Target, an immunity protein 63 domain-containing protein from bacteria: MNSHSLSEIKREIEQIGRRLGCPRNCLPTFGFSEDFGCPHIEVNASGLHYVVVERGVELERKTTHDLNDLLYIVFEAVTFSMAGDYELKHRIPGQDSRRILFRRQLELLGSVDADWVTRLRQDQHKILACNPFNDGVESAR

Starting nanobody, numbered sequentially along the chain: QVQLQESGGGLVQAGGSLRLSCAASGSISRIPQKGWYRQAPGKQREFVAISAAPRTHYAGSVKGRFTISRDNAKNTVYLQMNSLEPEDTAVYYCNVMAKYILYWGQGTQVTVSA

The two are predicted to dock like this:
């Protein structure tokens, strides 16, 4: 049995979204799919679900019983999108765009939750261990 | 892993048009950043067009002549190139950032003759 209602989750996500200043279209929908690769939240006996559907096909489903974990999943994606927009406006030619994007994502998420920053930093380090930054200067040669 | 394959390049006279396609091996709908870059011989790879919905950005040298678009149903990104000039001659590369990893295509040659 879940101790969290869809209405409660919606309120929490919208509140954090307002704190971040993110556009409304960066947030998931609640209880229904918009399709087109947009995320939505489902709540049922199996848990709290972050779901992505495109053309009627479920591309991703992340399930948790912990509200804090669900909120992280949502706001990792939201801050990634916001950081992407920031990087485009501040792009340094010849530099791996992830350098600015990753730093900005940590800054945005840090305005919301310090434990989430620690978690994101660890995830970024794992990605970079296998896919290190590769600046375009070397590729141009 | 996402695999990208460009197509639609070729030889065209100045003033002509080409449409490049970039087919992806997986869904691109949730990828926040998709783009086109180009590299002329002896030069650095440079940005041409980037889509980061709802925004689109173009290099100053191509603004007004080139248009990036996408078809999420076909997992394809397009670059429509109009009013081509000899200075547009380059290998054109498709790029996406998926799951925090940058993926590049192998490139397609565009040659614009005077």
């Amino acid at each position: 049995m879940n101790s969290h209602s869809l209405s409660e989750i919606k309120r929490e996500i919208e509140q954090i979204g307002r704190r971040l200043g993110c556009p409304r279209n960066c947030l998931p929908t609640f209880g229904f799919s918009e399709d087109f690769g947009c995320p939505h939240i489902e709540v049922n006996a199996s848990g709290l679900h972050y779901v992505v559907v495109e053309r009627g096909v479920e591309l991703e489903r992340k399930t948790t019983h912990d509200l804090n974990d669900l909120l992280y999943i949502v706001f990792e994606a939201v801050t990634f999108s916001m950081a992407g927009d920031y990087e485009l406006k501040h792009r340094i030619p010849g530099q791996d765009s992830r350098r600015i994007l990753f730093r900005r994502q940590l800054e945005l998420l840090g305005s919301v939750d310090a434990d989430w920053v620690t978690r994101l930093r660890q995830d970024q380090h794992k990605i970079l261990a296998c896919n290190p930054f590769n600046d375009g200067v070397e590729s141009a040669r | 892993q996402v695999q990208l394959q460009e197509s639609g390049g070729g030889l065209v006279q100045a003033g002509g048009s080409l449409r490049l396609s970039c087919a992806a091996s997986g869904s691109i709908s949730r990828i926040p950043q998709k783009g086109w870059y180009r590299q002329a011989p002896g030069k650095q790879r440079e940005f041409v067009a980037i889509s980061a919905a709802p925004r689109t950005h173009y290099a100053g040298s191509v603004k007004g002549r080139f248009t990036i678009s996408r078809d999420n149903a076909k997992n394809t990104v397009y670059l429509q190139m109009n009013s081509l000039e000899p200075e547009d001659t380059a290998v054109y590369y498709c790029n996406v950032m998926a799951k925090y990893i940058l993926y590049w295509g192998q490139g397609t040659q565009v040659t614009v003759s005077a």

The site centred on the target's helical residues Phe80, Leu88, Arg98 and Leu101, with acidic Glu76 and Asp85 nearby. The nanobody's CDR3 lay against Phe80 and Arg98, CDR2 covered Leu88, and CDR1 reached Val52 and Glu60. All structures and binding outcomes here were computed, and none was measured. Each variant was built on the current lead, initially the starting nanobody, and compared with it.

Leucine in place of Tyr100 in CDR3 was predicted to impair binding severely. The tyrosine had hydrogen-bonded to the target's Glu76 and Gln105 and rested against Phe80, Phe102 and Ile127. The variant had no reliable pose, but leucine is shorter and lacks a polar tip, so it probably could not serve both the polar and the hydrophobic parts of this pocket.

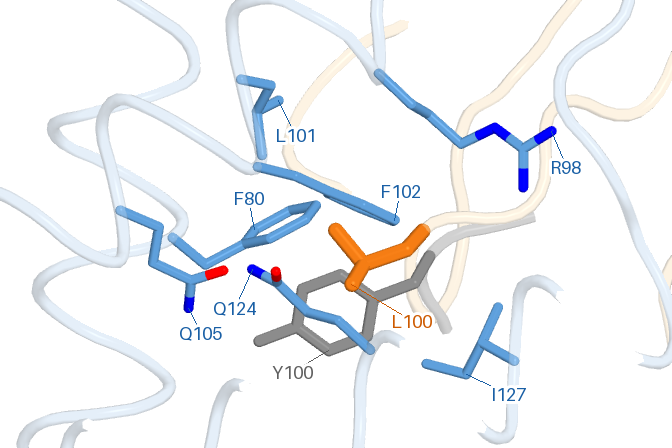
Leucine in place of Tyr100, overlaid on the earlier pose near the target's Phe80, Phe102 and Gln105, with the old side chain gray, the new one orange and target residues blue. In every panel, a dashed line is a polar contact in that particular model; a bond that most other predictions lack is treated as absent in the text.

Aspartate in place of Ser27 in CDR1 was predicted to impair binding. The serine had only grazed the target's Glu54 and Leu59. Repulsion from Glu54 was a plausible cause, though the complex was too uncertain to show it.

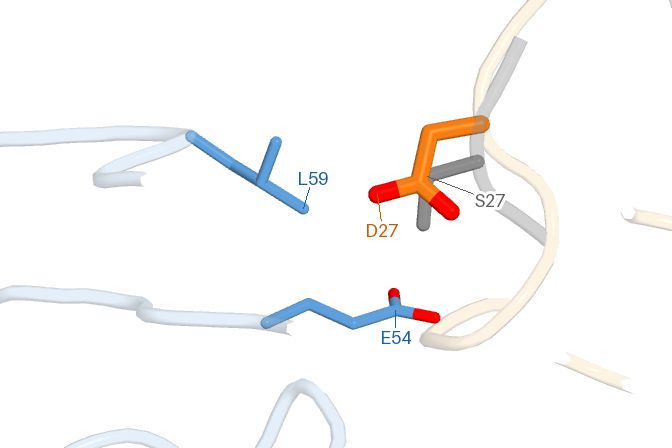
Aspartate in place of Ser27, overlaid on the earlier pose beside the target's Glu54 and Leu59.

With serine in place of Arg55 in CDR2 and phenylalanine in place of Tyr100, predicted binding was heavily impaired. The arginine had formed a salt bridge with the target's Asp85, despite lying near the like-charged Lys89. Phenylalanine kept the ring at position 100 but lacked the hydroxyl for Glu76 and Gln105. Either loss could have mattered, and no dependable pose emerged.

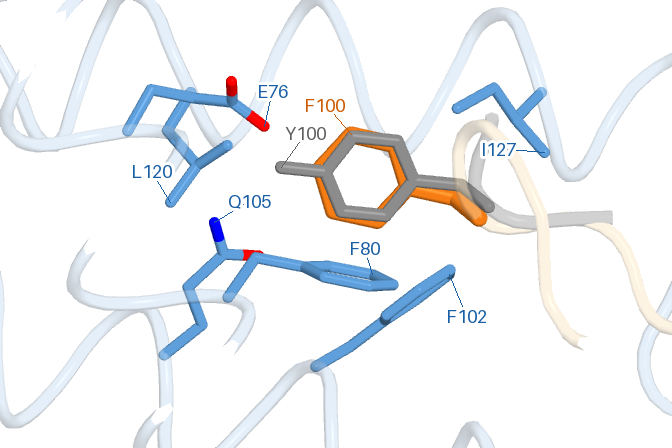
Phenylalanine in place of Tyr100, with the target's Glu76, Phe80 and Gln105.

Glutamate in place of Ser27, leucine in place of Tyr100 and phenylalanine in place of Leu102 together impaired predicted binding. Leu102, in CDR3, had leaned on the target's Arg98. The variant again removed the tyrosine's hydroxyl and put an acid near the target's Glu54. Its placement was uncertain, and the contacts did not explain why it fell less than leucine at 100 alone.

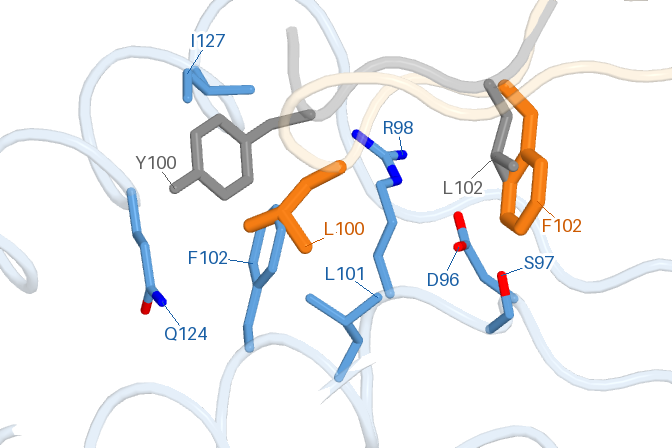
Leucine in place of Tyr100 and phenylalanine in place of Leu102, overlaid on the earlier pose near the target's Arg98 and Phe102.

Phenylalanine in place of Ile50 in CDR2 was predicted to impair binding. The isoleucine had sat against the target's Leu88. Both side chains are hydrophobic, so the ring's size or shape may have been the problem, although no trustworthy pose confirmed this.

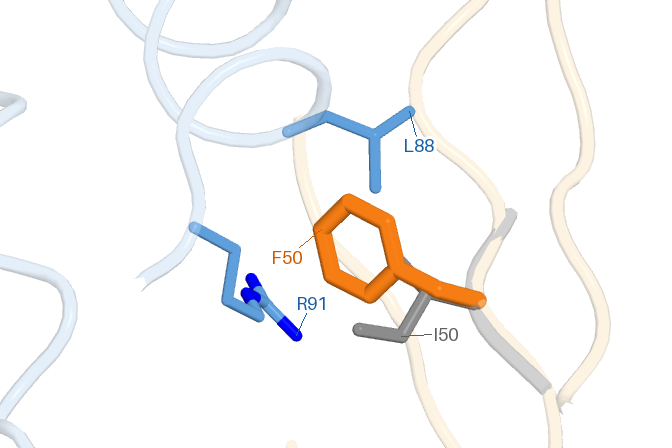
Phenylalanine in place of Ile50, with the target's Leu88 and Arg91.

Serine in place of Arg30, threonine in place of Ala52 and leucine in place of Ile101 were predicted to impair binding greatly. In CDR1, Arg30 had paired with the target's Glu60 and touched Val52. The binder's Ala52 had met Leu88, and its Ile101 had met Asn131. With all three changed and the pose unresolved, no one substitution could be blamed.

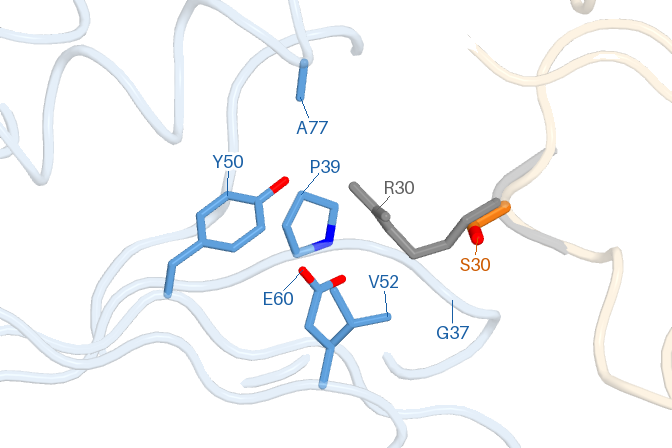
Serine in place of Arg30, overlaid on the earlier pose near the target's Val52 and Glu60.

For phenylalanine in place of Arg30, glutamate in place of Tyr100 and phenylalanine in place of Leu102, the prediction was sharply impaired binding. The variant could not be placed with confidence. It gave up the charge that had paired with the target's Glu60 and put an acid in the pocket containing Glu76, where repulsion would be expected.

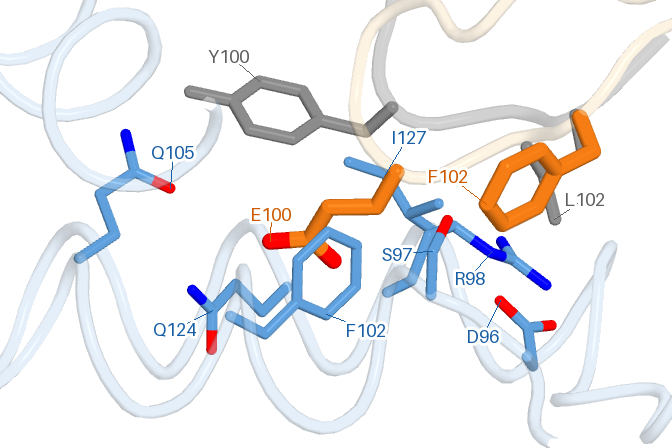
Glutamate in place of Tyr100 and phenylalanine in place of Leu102, overlaid on the earlier pose near the target's Asp96, Arg98 and Gln105.

Glycine in place of Arg30 with phenylalanine in place of Leu102 was predicted to impair binding. Glycine left no side chain for the target's Val52 or Glu60 and may have loosened CDR1. Without a firm pose, it was unclear how the new ring suited the target's Arg98.

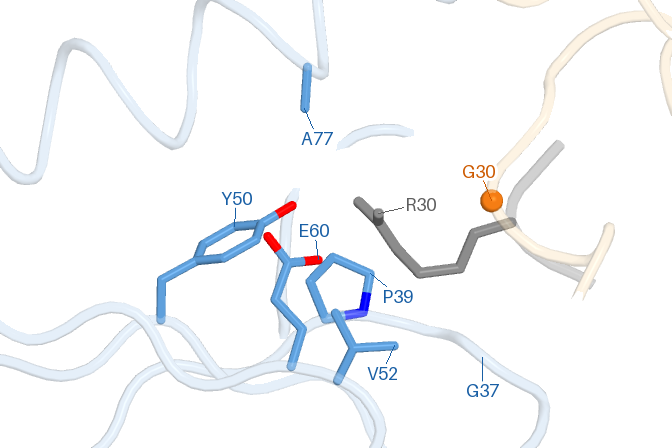
Glycine in place of Arg30, overlaid on the earlier pose near the target's Val52 and Glu60.

Serine in place of Arg30 and glycine in place of Arg55 also impaired predicted binding, leaving the pose in doubt. These substitutions removed the partners of the target's Glu60 and Asp85, and the small replacements probably offered little packing in return.

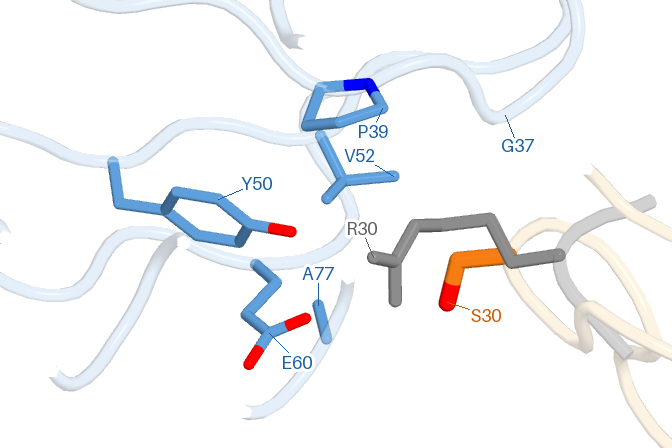
Serine in place of Arg30, with the target's Gly37, Val52 and Glu60.

When glycine stood in place of Ser29 in CDR1 and phenylalanine in place of Tyr100, binding was predicted to be impaired. Ser29 had merely brushed the target's Phe36, Gly37 and Glu54. The missing tyrosine hydroxyl seemed the likelier cause, but the pose was unreliable and added loop flexibility could have contributed.

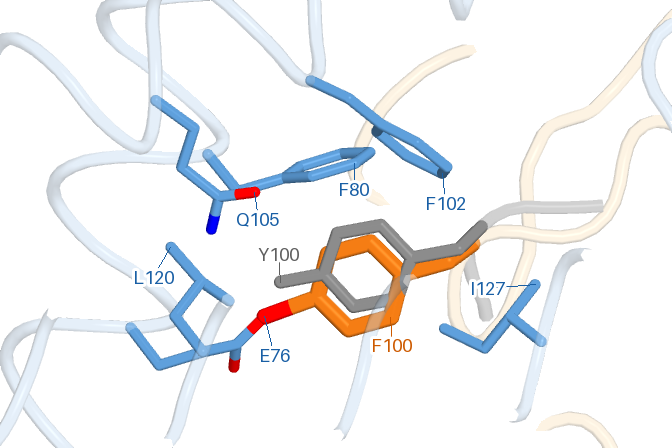
Phenylalanine in place of Tyr100, among the target's Glu76, Phe102 and Gln105.

Tyrosine in place of Ser27 and valine in place of Tyr100 were predicted to impair binding by a wide margin. No credible pose showed how the new ring met the target's Glu54 and Leu59. Valine, short and nonpolar, could neither bond to the target's Glu76 nor be expected to fill the pocket.

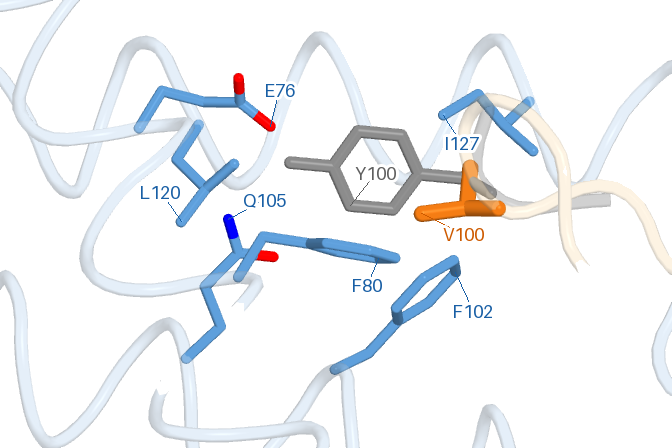
Valine in place of Tyr100, with the target's Glu76, Phe80 and Ile127.

Valine in place of Met97 in CDR3 severely impaired predicted binding. Methionine had nestled against the target's Phe80, Arg98 and Leu101. The new contacts could not be established, but valine is shorter and branches next to the backbone, so it probably fell short of that surface.

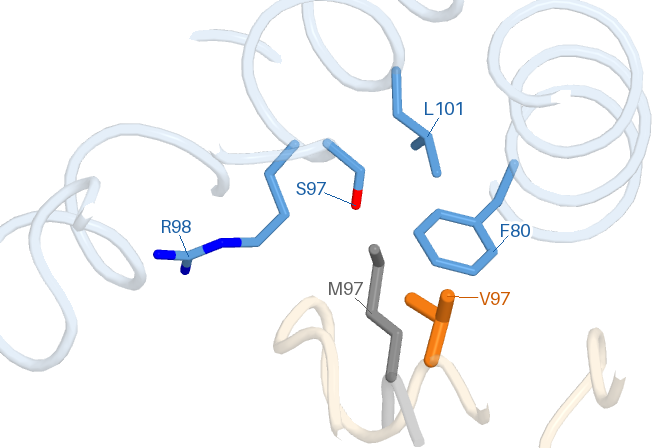
Valine in place of Met97, with the target's Phe80, Arg98 and Leu101.

Lysine in place of Tyr100 with histidine in place of Leu102 was predicted to improve binding, and this variant became the current lead. Lys100 formed a salt bridge with the target's Glu76. It lost the hydrogen bond to Gln105 but kept the packing against Phe80, Phe102 and Ile127 and the backbone hydrogen bond to Arg98. Like tyrosine, and unlike the other replacements tried there, lysine combines a long hydrophobic stretch with a donor at its tip. His102 stayed against the target's Arg98 and added hydrogen bonds to Asp96 and Ser97.

The pose also shifted. The binder's Phe47 reached the target's Leu88 and its His57 met Asp85, while its Arg55 bonded to Ser81 and escaped the repulsion from Lys89. Neither substitution was tested alone, so the credit belonged to the pair.

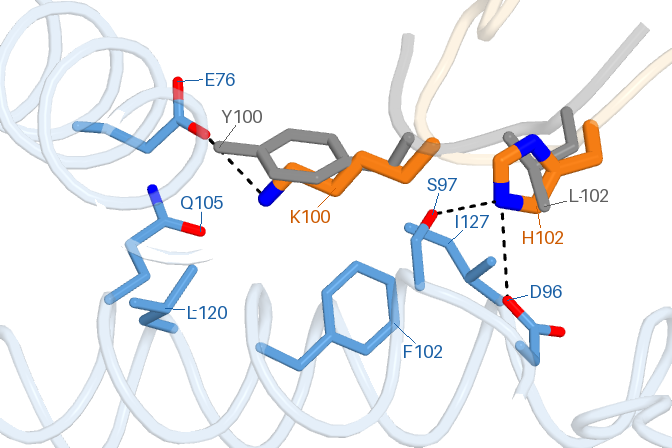
Lysine in place of Tyr100 and histidine in place of Leu102, with the target's Glu76, Asp96, Ser97 and Phe102.

On that lead, serine in place of Arg30, tyrosine in place of Arg55 and leucine in place of Met97 improved predicted binding, and all three were carried forward. Ser30 gave up the salt bridge to the target's Glu60 and only skimmed Gly37 and Val52. Tyr55 traded the polar bonds to the target's Asp85 and Ser81 for packing against Pro23, Cys26 and Asp85. Leu97 held the target's Phe80 and Arg98 but lost Leu101. Elsewhere, the binder's Ser29 gained a hydrogen bond to Glu54, and its Ala53 backbone gained one to Ser81.

Both arginine salt bridges were therefore dispensable in this setting. Tyrosine may have supplied surface that serine and glycine at position 55 could not, and leucine reaches further than valine at 97, but the individual effects were not separated.

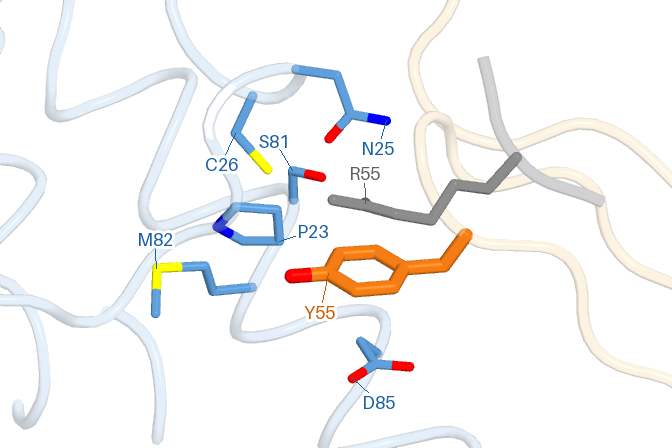
Tyrosine in place of Arg55, with the target's Pro23, Cys26 and Asp85.

Arginine in place of Pro54 in CDR2 was predicted to improve binding, and it was kept. Proline had rested against the target's Asn25 and Cys26. Arginine retained both contacts and added a hydrogen bond to the Asn25 backbone, which proline cannot donate. The binder's Tyr55 moved from Pro23 and Cys26 onto Gly84 and Leu88, and its Ala53 lost the bond to Ser81. The gain probably came from the new hydrogen bond, the repacked loop, or both.

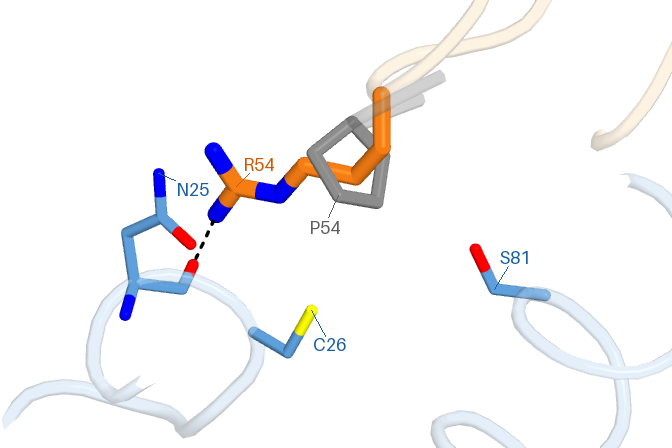
Arginine in place of Pro54, with the target's Asn25, Cys26 and Ser81.

This variant was the best overall, with a confidently modelled interface and far better predicted binding than the starting nanobody. It carried Ser30, Arg54, Tyr55, Leu97, Lys100 and His102.

Final sequence: QVQLQESGGGLVQAGGSLRLSCAASGSISSIPQKGWYRQAPGKQREFVAISAARYTHYAGSVKGRFTISRDNAKNTVYLQMNSLEPEDTAVYYCNVLAKKIHYWGQGTQVTVSA

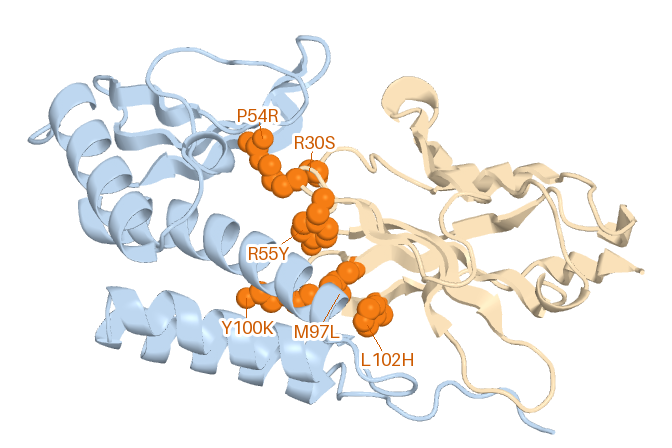
The final complex, with the target pale blue, the binder pale orange and side chains that differ from the start as orange spheres.

In CDR3, the predictions favored a long side chain at position 100 that could lie against the target's Phe80, Phe102 and Ile127 and donate to Glu76, with lysine in the best design. They favored a hydrophobic residue at 97 long enough to reach Phe80 and Arg98, and a histidine at 102 able to bond to Asp96 and Ser97. In CDR2, they favored arginine at 54 for the target's Asn25 backbone and tyrosine at 55 over Gly84, Asp85 and Leu88. The binder's Phe47, Ile50 and His57 further covered Leu88, and its framework Tyr37 bonded to Arg91.

The single substitutions to avoid, by prediction, were leucine at 100, valine at 97, phenylalanine at 50 and aspartate at 27. Other nonpolar or acidic residues at 100, very small residues at 55 and phenylalanine at 102 appeared only in unfavorable combinations, so the case against each was less direct.